# Fitting a minibinder to a MerR family regulator

How can a small helical protein cover hydrophobic side chains while also accommodating the charges and exposed backbone around them? That is the problem posed by this site on a MerR family DNA-binding transcriptional regulator from Pseudomonadota, where leucines and aromatic rings lie alongside basic helical residues and a loop flanked by aspartates.

Target sequence: MAPTYNISDLAKEFDLTTRAMRFYEDMGLLQPERTGPGGRSRVYSGRDRTRLKLTLRAKRLGFSLGEAKEIIDMYDSPRDTGAQLQKFLLVLAAHQKQLEAQMTDLQANLDELKEHQREARALLAGSKKTSSRNKPSIQLNGDKK

Starting binder, 63 residues: SVEEYAEAAREWLERLRRQGASREDLRRNKLFLFFIYSDDLSPEEKRRLRALAERVFEEVVRQ

Predicted starting complex, target first:
Amino acid sequence: MAPTYNISDLAKEFDLTTRAMRFYEDMGLLQPERTGPGGRSRVYSGRDRTRLKLTLRAKRLGFSLGEAKEIIDMYDSPRDTGAQLQKFLLVLAAHQKQLEAQMTDLQANLDELKEHQREARALLAGSKKTSSRNKPSIQLNGDKK
Amino acid sequence: SVEEYAEAAREWLERLRRQGASREDLRRNKLFLFFIYSDDLSPEEKRRLRALAERVFEEVVRQ
Repeated sequence: MAPTYNISDLAKEFDLTTRAMRFYEDMGLLQPERTGPGGRSRVYSGRDRTRLKLTLRAKRLGFSLGEAKEIIDMYDSPRDTGAQLQKFLLVLAAHQKQLEAQMTDLQANLDELKEHQREARALLAGSKKTSSRNKPSIQLNGDKK
Repeated sequence: SVEEYAEAAREWLERLRRQGASREDLRRNKLFLFFIYSDDLSPEEKRRLRALAERVFEEVVRQ
């Protein structure tokens, strides 16, 4: 039995406003059925839930909503074409670039931490040398500018 | 959960098969869905999802 969702529950699940949900519908990313008096109730399918998750993931990878729609629509159709693989390779390449940037940032943070460790150890060693006189070493590289 | 994800993948693949998707289209979709859904999973959850996703794919293809 296929699950269905209303707009409030689905928006809450993904930490979205109902306005965002309607915007995604306007963009063609979500395609709920209309039910109830005058067609005013939106019923989201499991397909819609999957499309929403795919959309949010593509945004995290840096794709525009238009790009996300294009990729999702290619996979949401029964087509055996090379275009699907080419688009998937683009998704993977964008993700690789994001991971490489994160590695670069993490390495820079680690290097800064190691520098702070070296500075602290140097101060500690200088403090040991001057502890017999209760005086900090003036020769510390303590110029903080 | 892993099982909620596998149920979503089954629904997606079965719909595509009913619409005429080839075995290779279903395999491409399995890979795409696994990549997208596994990003926020622990290594153990990824391992279990990979096994479930492959089983779901095989069951759908066999129909």

Every structure and every effect on binding described here is computed, not measured. Each variant is compared with the parent sequence, meaning the best design up to that point.

## 1. L16I

Does it matter where the side chain of binder residue 16, in helix 1, branches? With L16I, computed binding goes down. Leu16 rests against target Asp76 and Ser77, whereas the variant cannot be placed reliably. Branching closer to the backbone may spoil that fit.

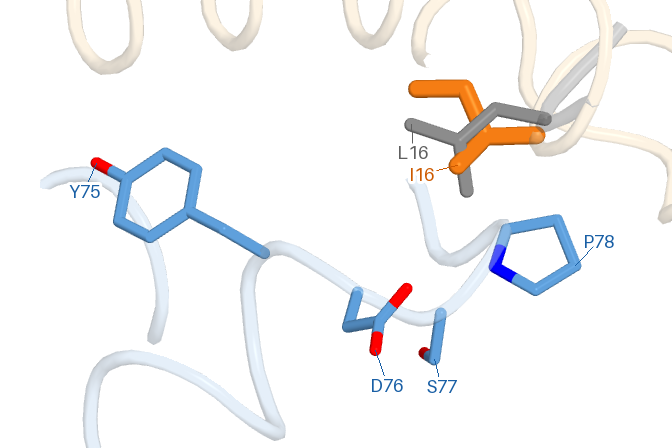
L16I overlaid on the parent pose, with the old side chain gray, the new one orange and target Tyr75, Asp76, Ser77 and Pro78 blue. Only one of the repeated predictions is pictured each time, with dashes for its possible hydrogen bonds; the description keeps to bonds found in a majority of the models.

## 2. F32Y

What does a hydroxyl do on the binder's Phe32, in helix 2? F32Y is predicted to impair binding. Phe32 sits among target Leu54, Ile71, Tyr75 and Phe88. The tyrosine's position is uncertain, but such hydrophobic surroundings probably offer a hydroxyl little in return for the water it loses.

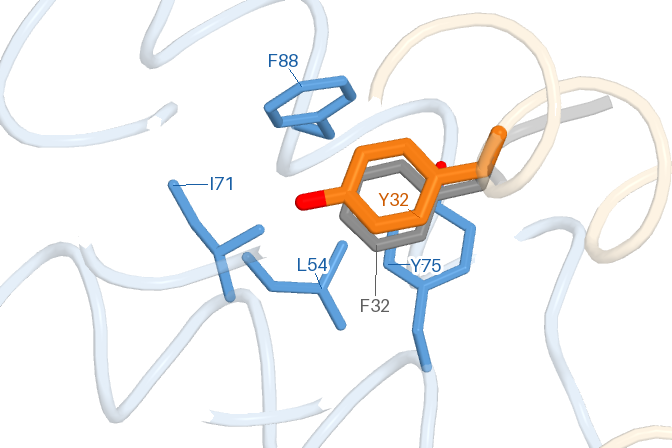
F32Y among target Leu54, Ile71, Tyr75 and Phe88.

## 3. E11R

What follows from reversing the charge at binder position 11, in helix 1? E11R underperforms in silico. Glu11 lies against target Gly46, and no dependable binding mode emerges with arginine. Repulsion from the neighboring target Arg47 is one possible cause.

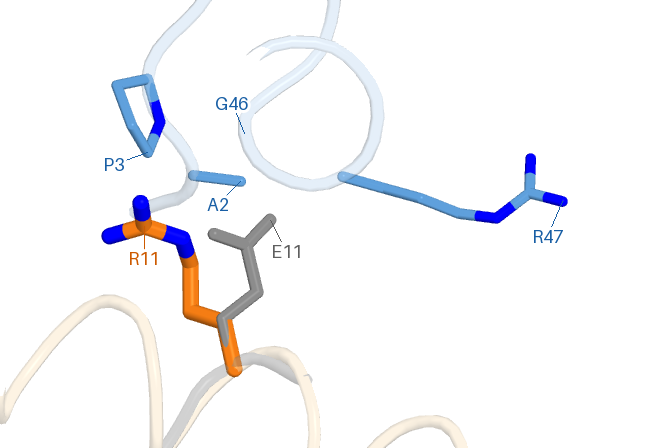
E11R overlaid on the parent pose, near target Ala2, Pro3, Gly46 and Arg47.

## 4. N29D

Can an acid replace the amide of binder Asn29, in helix 2? N29D is predicted to be harmful. Asn29 contacts target Tyr75 and hydrogen-bonds to its backbone, while the variant's placement is unresolved. Aspartate has a similar shape but lacks a side-chain donor, which this bond probably needs.

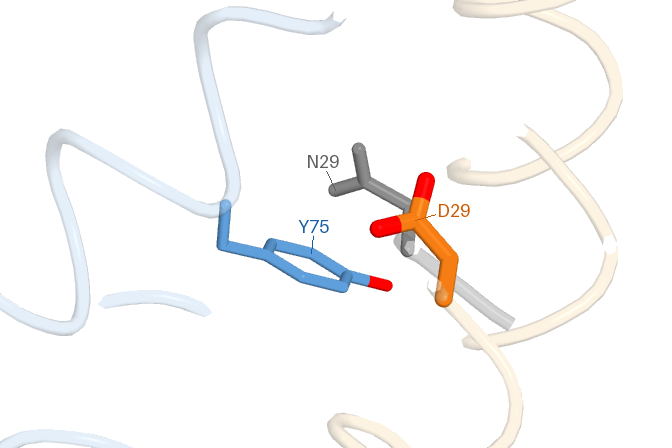
N29D beside target Tyr75.

## 5. I36E

How does a negative charge fare at binder position 36, in helix 2? Computed binding goes down with I36E. Ile36 leans on target Leu54 and Arg57. Glutamate could in principle pair with the arginine, but no trustworthy arrangement is found, perhaps because a charge beside Leu54 is too costly.

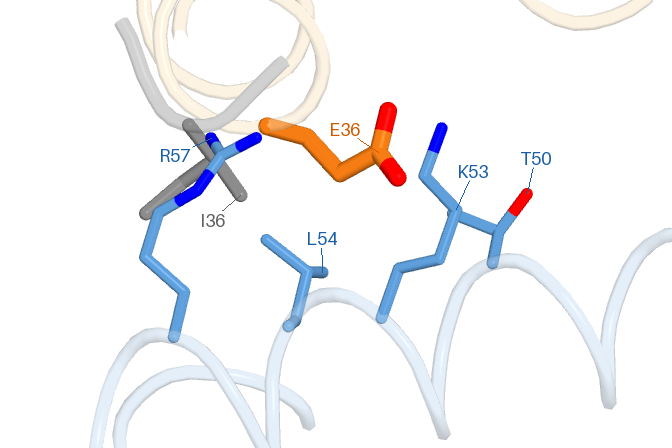
I36E with target Thr50, Lys53, Leu54 and Arg57.

## 6. R28S

What happens when the binder's Arg28, in helix 2, shrinks to serine? R28S is predicted to improve binding greatly, and it enters the parent sequence.

Arg28 forms a salt bridge with target Asp80 and touches Leu85. Serine gives up the bridge, keeps the Leu85 contact and hydrogen-bonds to target Gln84. Nearby, binder Glu24 gains contact with target Thr81, and binder Asp25 gains hydrogen bonds to it. The shorter side chain plausibly lets this end of the helix settle closer, outweighing the lost ion pair.

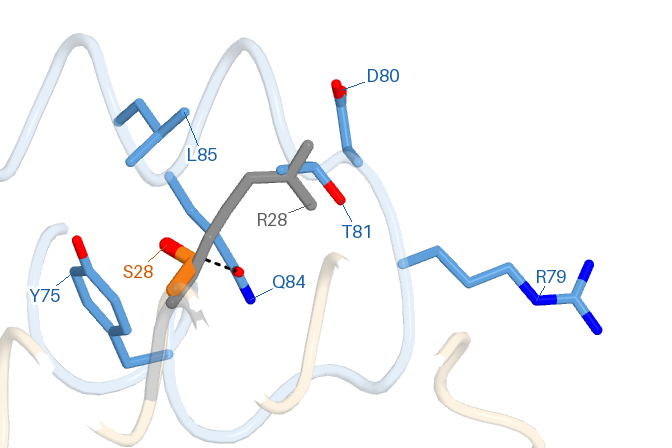
R28S with target residues including Asp80, Thr81, Gln84 and Leu85.

## 7. I36G

What if binder position 36 has no side chain at all? I36G underperforms badly in silico. In this parent sequence, Ile36 meets target Lys53, Leu54 and Arg57, and with glycine the complex is poorly defined. Lost packing or a more flexible helix could be responsible in this background.

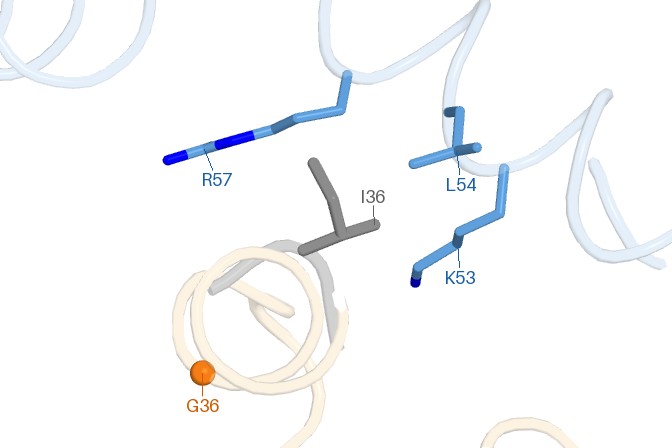
I36G overlaid on the parent pose, beside target Lys53, Leu54 and Arg57.

## 8. R15K

Are the two basic side chains interchangeable at binder position 15, in helix 1? With R15K, computed binding goes down sharply. Arg15 makes a salt bridge with target Asp76 and lies against target Arg47 despite their like charges. The lysine variant finds no reliable placement, which suggests that arginine's flat, hydrogen-bonding guanidinium group matters beyond its charge.

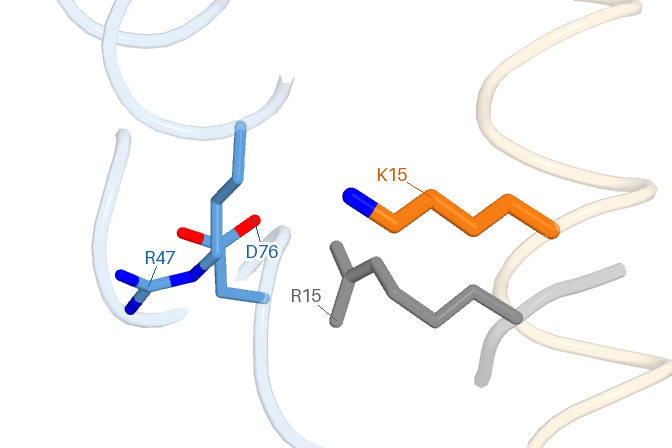
R15K near target Arg47 and Asp76.

## 9. D25E

What does a longer acid do at binder position 25, in helix 2? D25E is predicted to be harmless, with no clear gain, and is not kept. Asp25 hydrogen-bonds to target Thr81, whereas glutamate reaches target Pro78 and Arg79 and bonds to the latter's backbone. Binder Phe32 also loses contact with target Val91. The gains and losses appear to cancel.

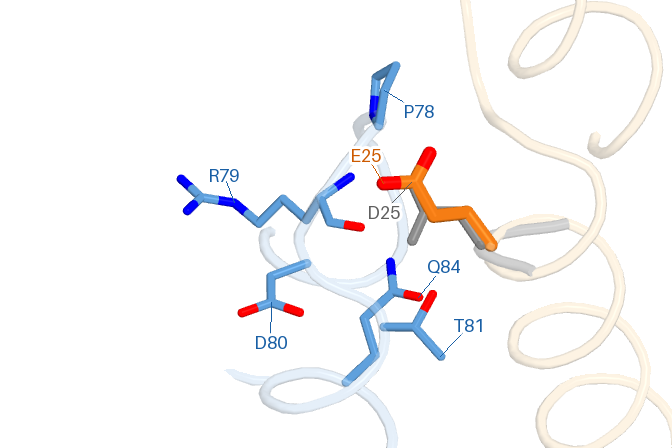
D25E with target Pro78, Arg79, Asp80, Thr81 and Gln84.

## 10. R15F

Can a flat, uncharged ring stand in for the binder's Arg15? R15F is predicted to be very harmful. Phenylalanine cannot reproduce the salt bridge to target Asp76, and how the variant would dock is unclear. Taken with R15K, this implies that neither charge nor flatness suffices alone.

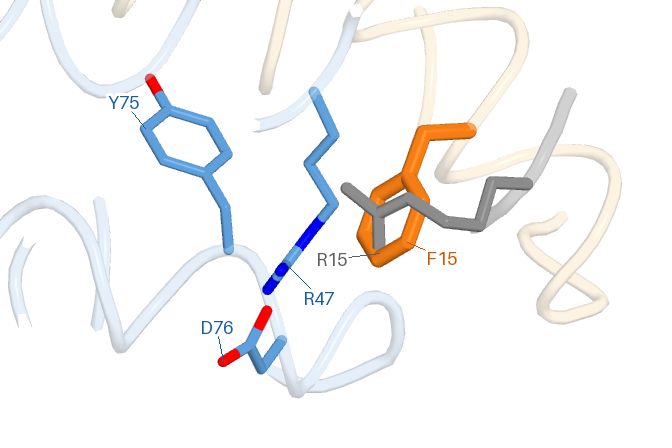
R15F near target Arg47, Tyr75 and Asp76.

## 11. D25N

What comes of turning the binder's Asp25 into an amide? Computed binding goes up substantially with D25N, which joins R28S in the parent sequence.

Like aspartate, Asn25 hydrogen-bonds to target Thr81, but it also bonds to target Gln84 and the backbone of Pro78, against which it rests. Binder Leu16 shifts from target Asp76 to Pro78, while binder Ser28 and Phe32 lose packing against target Gln84 and Val91, respectively. The amide probably helps by supplying a donor and removing a negative charge near target Asp80. D25E does neither.

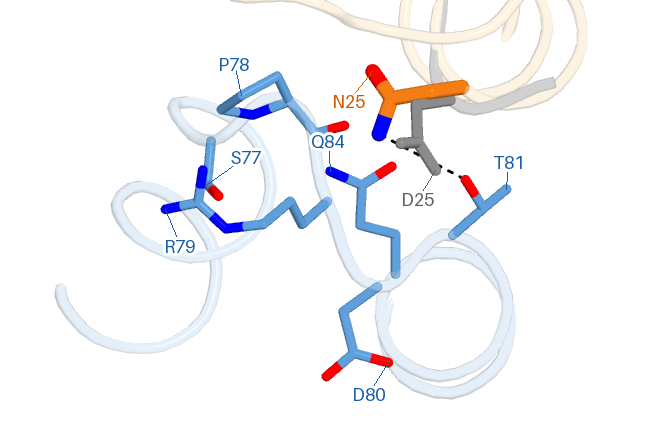
D25N with target residues including Pro78, Asp80, Thr81 and Gln84.

## 12. L31Y

How does an aromatic ring fare at binder position 31, in helix 2? L31Y leaves computed binding about level, so leucine stays. Both side chains lie against target Phe88, and the larger one finds no additional partner.

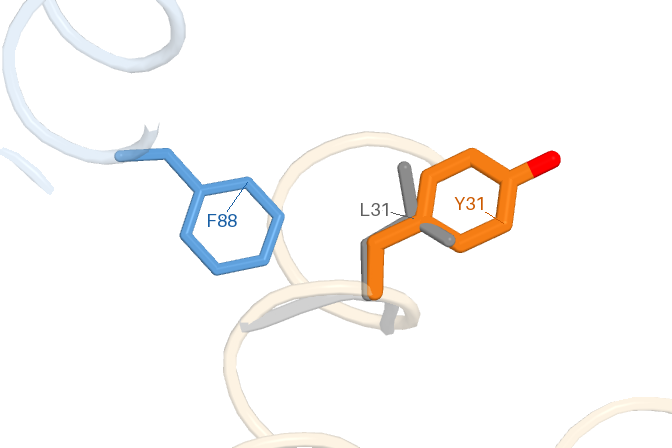
L31Y beside target Phe88.

## 13. D39Q

Does the charge on the binder's loop residue Asp39 matter? D39Q is predicted to be roughly neutral and is not carried forward. Asp39 forms salt bridges with target Arg57 and Arg60, while glutamine touches target Leu61 and hydrogen-bonds to His95.

Binder Asp40 picks up a bridge to target Arg57, and binder Leu16 and Leu33 gain contact with target Asp76 and Leu54, respectively. These replacements may offset the lost ion pairs.

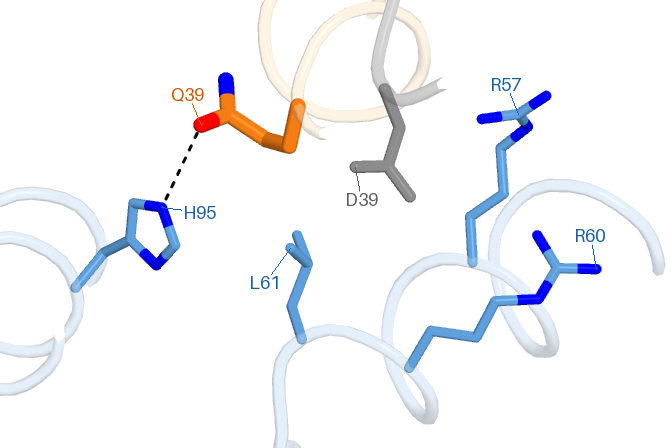
D39Q with target Arg57, Arg60, Leu61 and His95.

## 14. I36G

What does glycine at binder position 36 do once Asn25 is present? This time I36G outperforms the parent sequence in silico and is kept. Ile36 presses against target Lys53, Leu54 and Arg57, which glycine only grazes, and binder Trp12 loses contact with target Leu54.

These losses do not explain the gain. The parent sequence differs from that of variant 7 only by D25N, so a single change elsewhere can reverse a predicted effect.

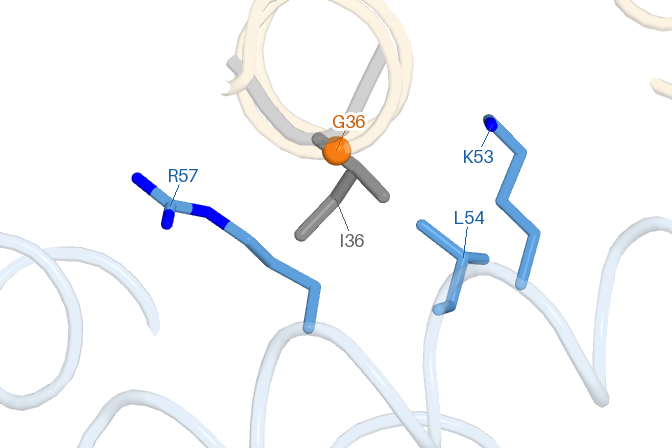
I36G beside target Lys53, Leu54 and Arg57.

## 15. N29L

Can a hydrophobic residue of similar size replace the binder's Asn29? N29L is predicted to impair binding severely. Leucine's side chain cannot make the hydrogen bond to the backbone of target Tyr75, and the variant has no well-defined docking position. As with N29D, the missing donor is a likely cause.

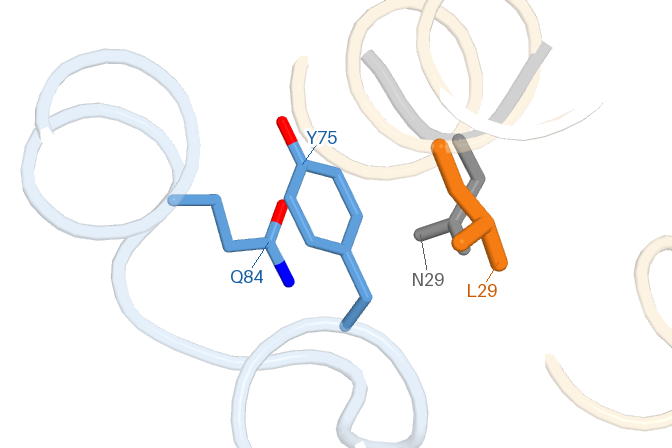
N29L overlaid on the parent pose, near target Tyr75 and Gln84.

## 16. G20F

What happens when the binder's loop residue Gly20 acquires a large ring? Computed binding goes down steeply with G20F. Gly20 just brushes target Pro78, and the variant cannot be positioned with confidence. The ring may crowd the target, or the binder's turn may need backbone angles that favor glycine.

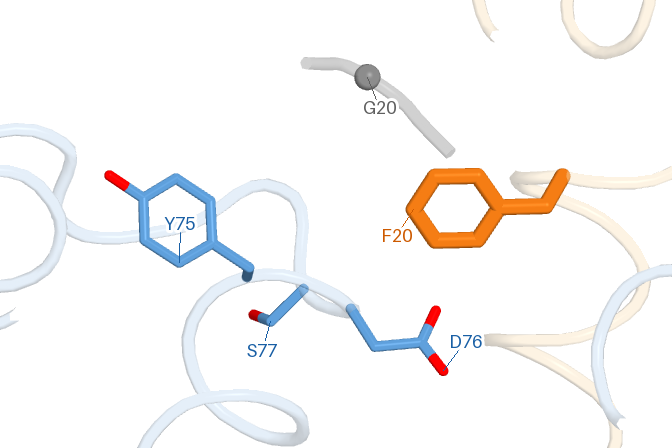
G20F overlaid on the parent pose, near target Tyr75, Asp76 and Ser77.

## 17. L31F

How does a ring without a hydroxyl behave at binder position 31? L31F performs much like the parent sequence in silico and is not adopted. Phenylalanine contacts target Phe88, as leucine and tyrosine do, so this spot seems to accept several shapes of hydrophobic surface.

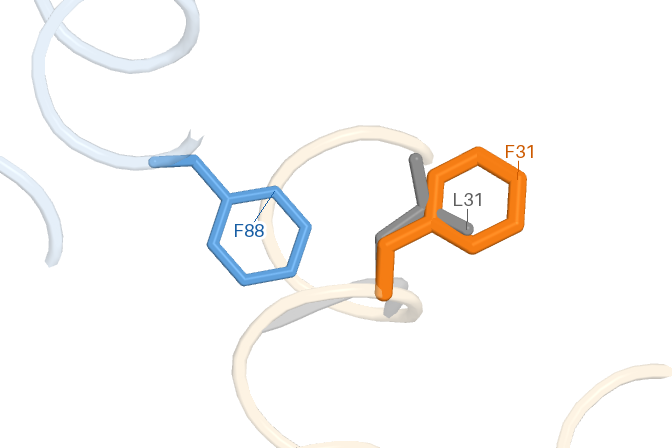
L31F beside target Phe88.

## 18. E24A

What is the effect of trimming the binder's Glu24, in helix 2? E24A is predicted to be harmless but no real help, so glutamate remains. In this background either residue only skims target Thr81, which probably leaves little to gain or lose.

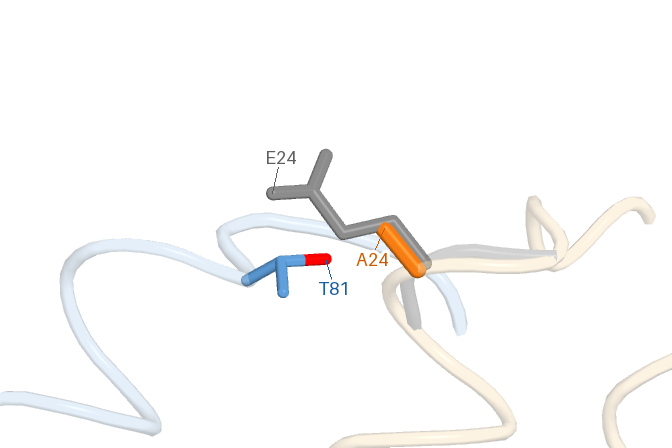
E24A near target Thr81.

## 19. Y37F

Does the binder's Tyr37, in helix 2, need its hydroxyl? Computed binding is essentially unchanged by Y37F, and tyrosine is retained. Tyr37 hydrogen-bonds to target Thr50 and rests on Lys53. Phenylalanine packs against both, which may make up for the lost bond.

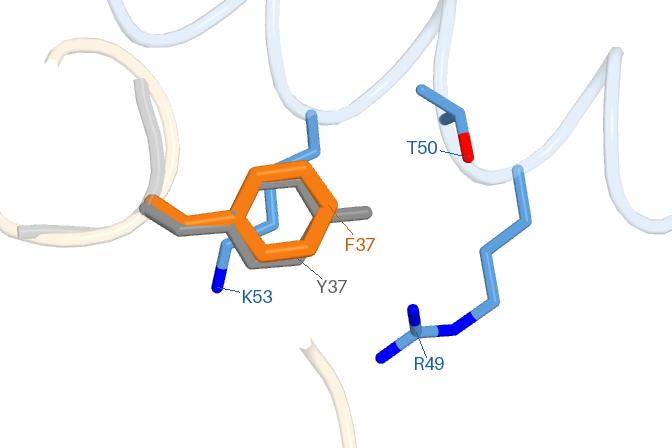
Y37F with target Arg49, Thr50 and Lys53.

## What this target wants from a binder

The best design overall carries D25N/R28S/I36G. It far outperforms the starting binder in silico, and its interface is predicted with confidence.

Final sequence: SVEEYAEAAREWLERLRRQGASRENLRSNKLFLFFGYSDDLSPEEKRRLRALAERVFEEVVRQ

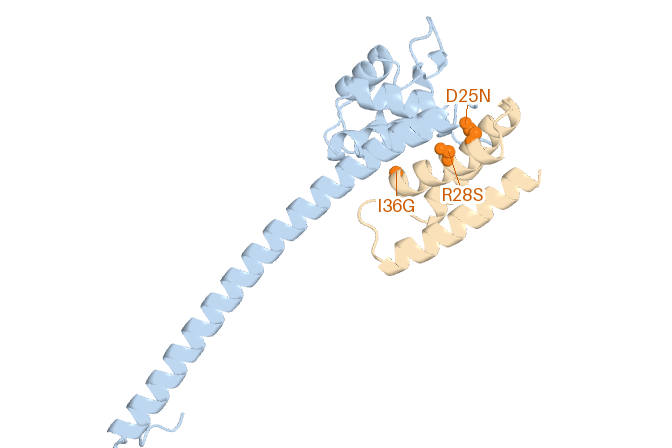
The final complex, with the target pale blue, the binder pale orange and the D25N/R28S/I36G changes as orange spheres.

The predictions favor compact, neutral hydrogen-bonding residues where binder helix 2 meets the target's loop region. In the final model, Asn25 bonds to target Gln84 and the Ser77 backbone, Ser28 to target Tyr75 and Gln84, and Asn29 to the target's Tyr75 backbone. An acid at 25, arginine at 28, and aspartate or leucine at 29 all fare worse.

They also favor binder Phe32 in the hydrophobic patch and binder Arg15 paired with target Asp76. Binder Trp12 and Phe35 make broad contacts, around target Arg47 and Phe88 respectively, although no variant tests them. Tyrosine at binder position 32, lysine or phenylalanine at 15, arginine at 11, isoleucine at 16 and phenylalanine at 20 are changes to avoid, according to the predictions.

Binder positions 24, 31, 37 and 39 tolerate the alternatives tried. At 36, glutamate is disfavored in the starting design, and glycine is favored only once Asn25 accompanies Ser28, so that position is best judged together with the rest of helix 2.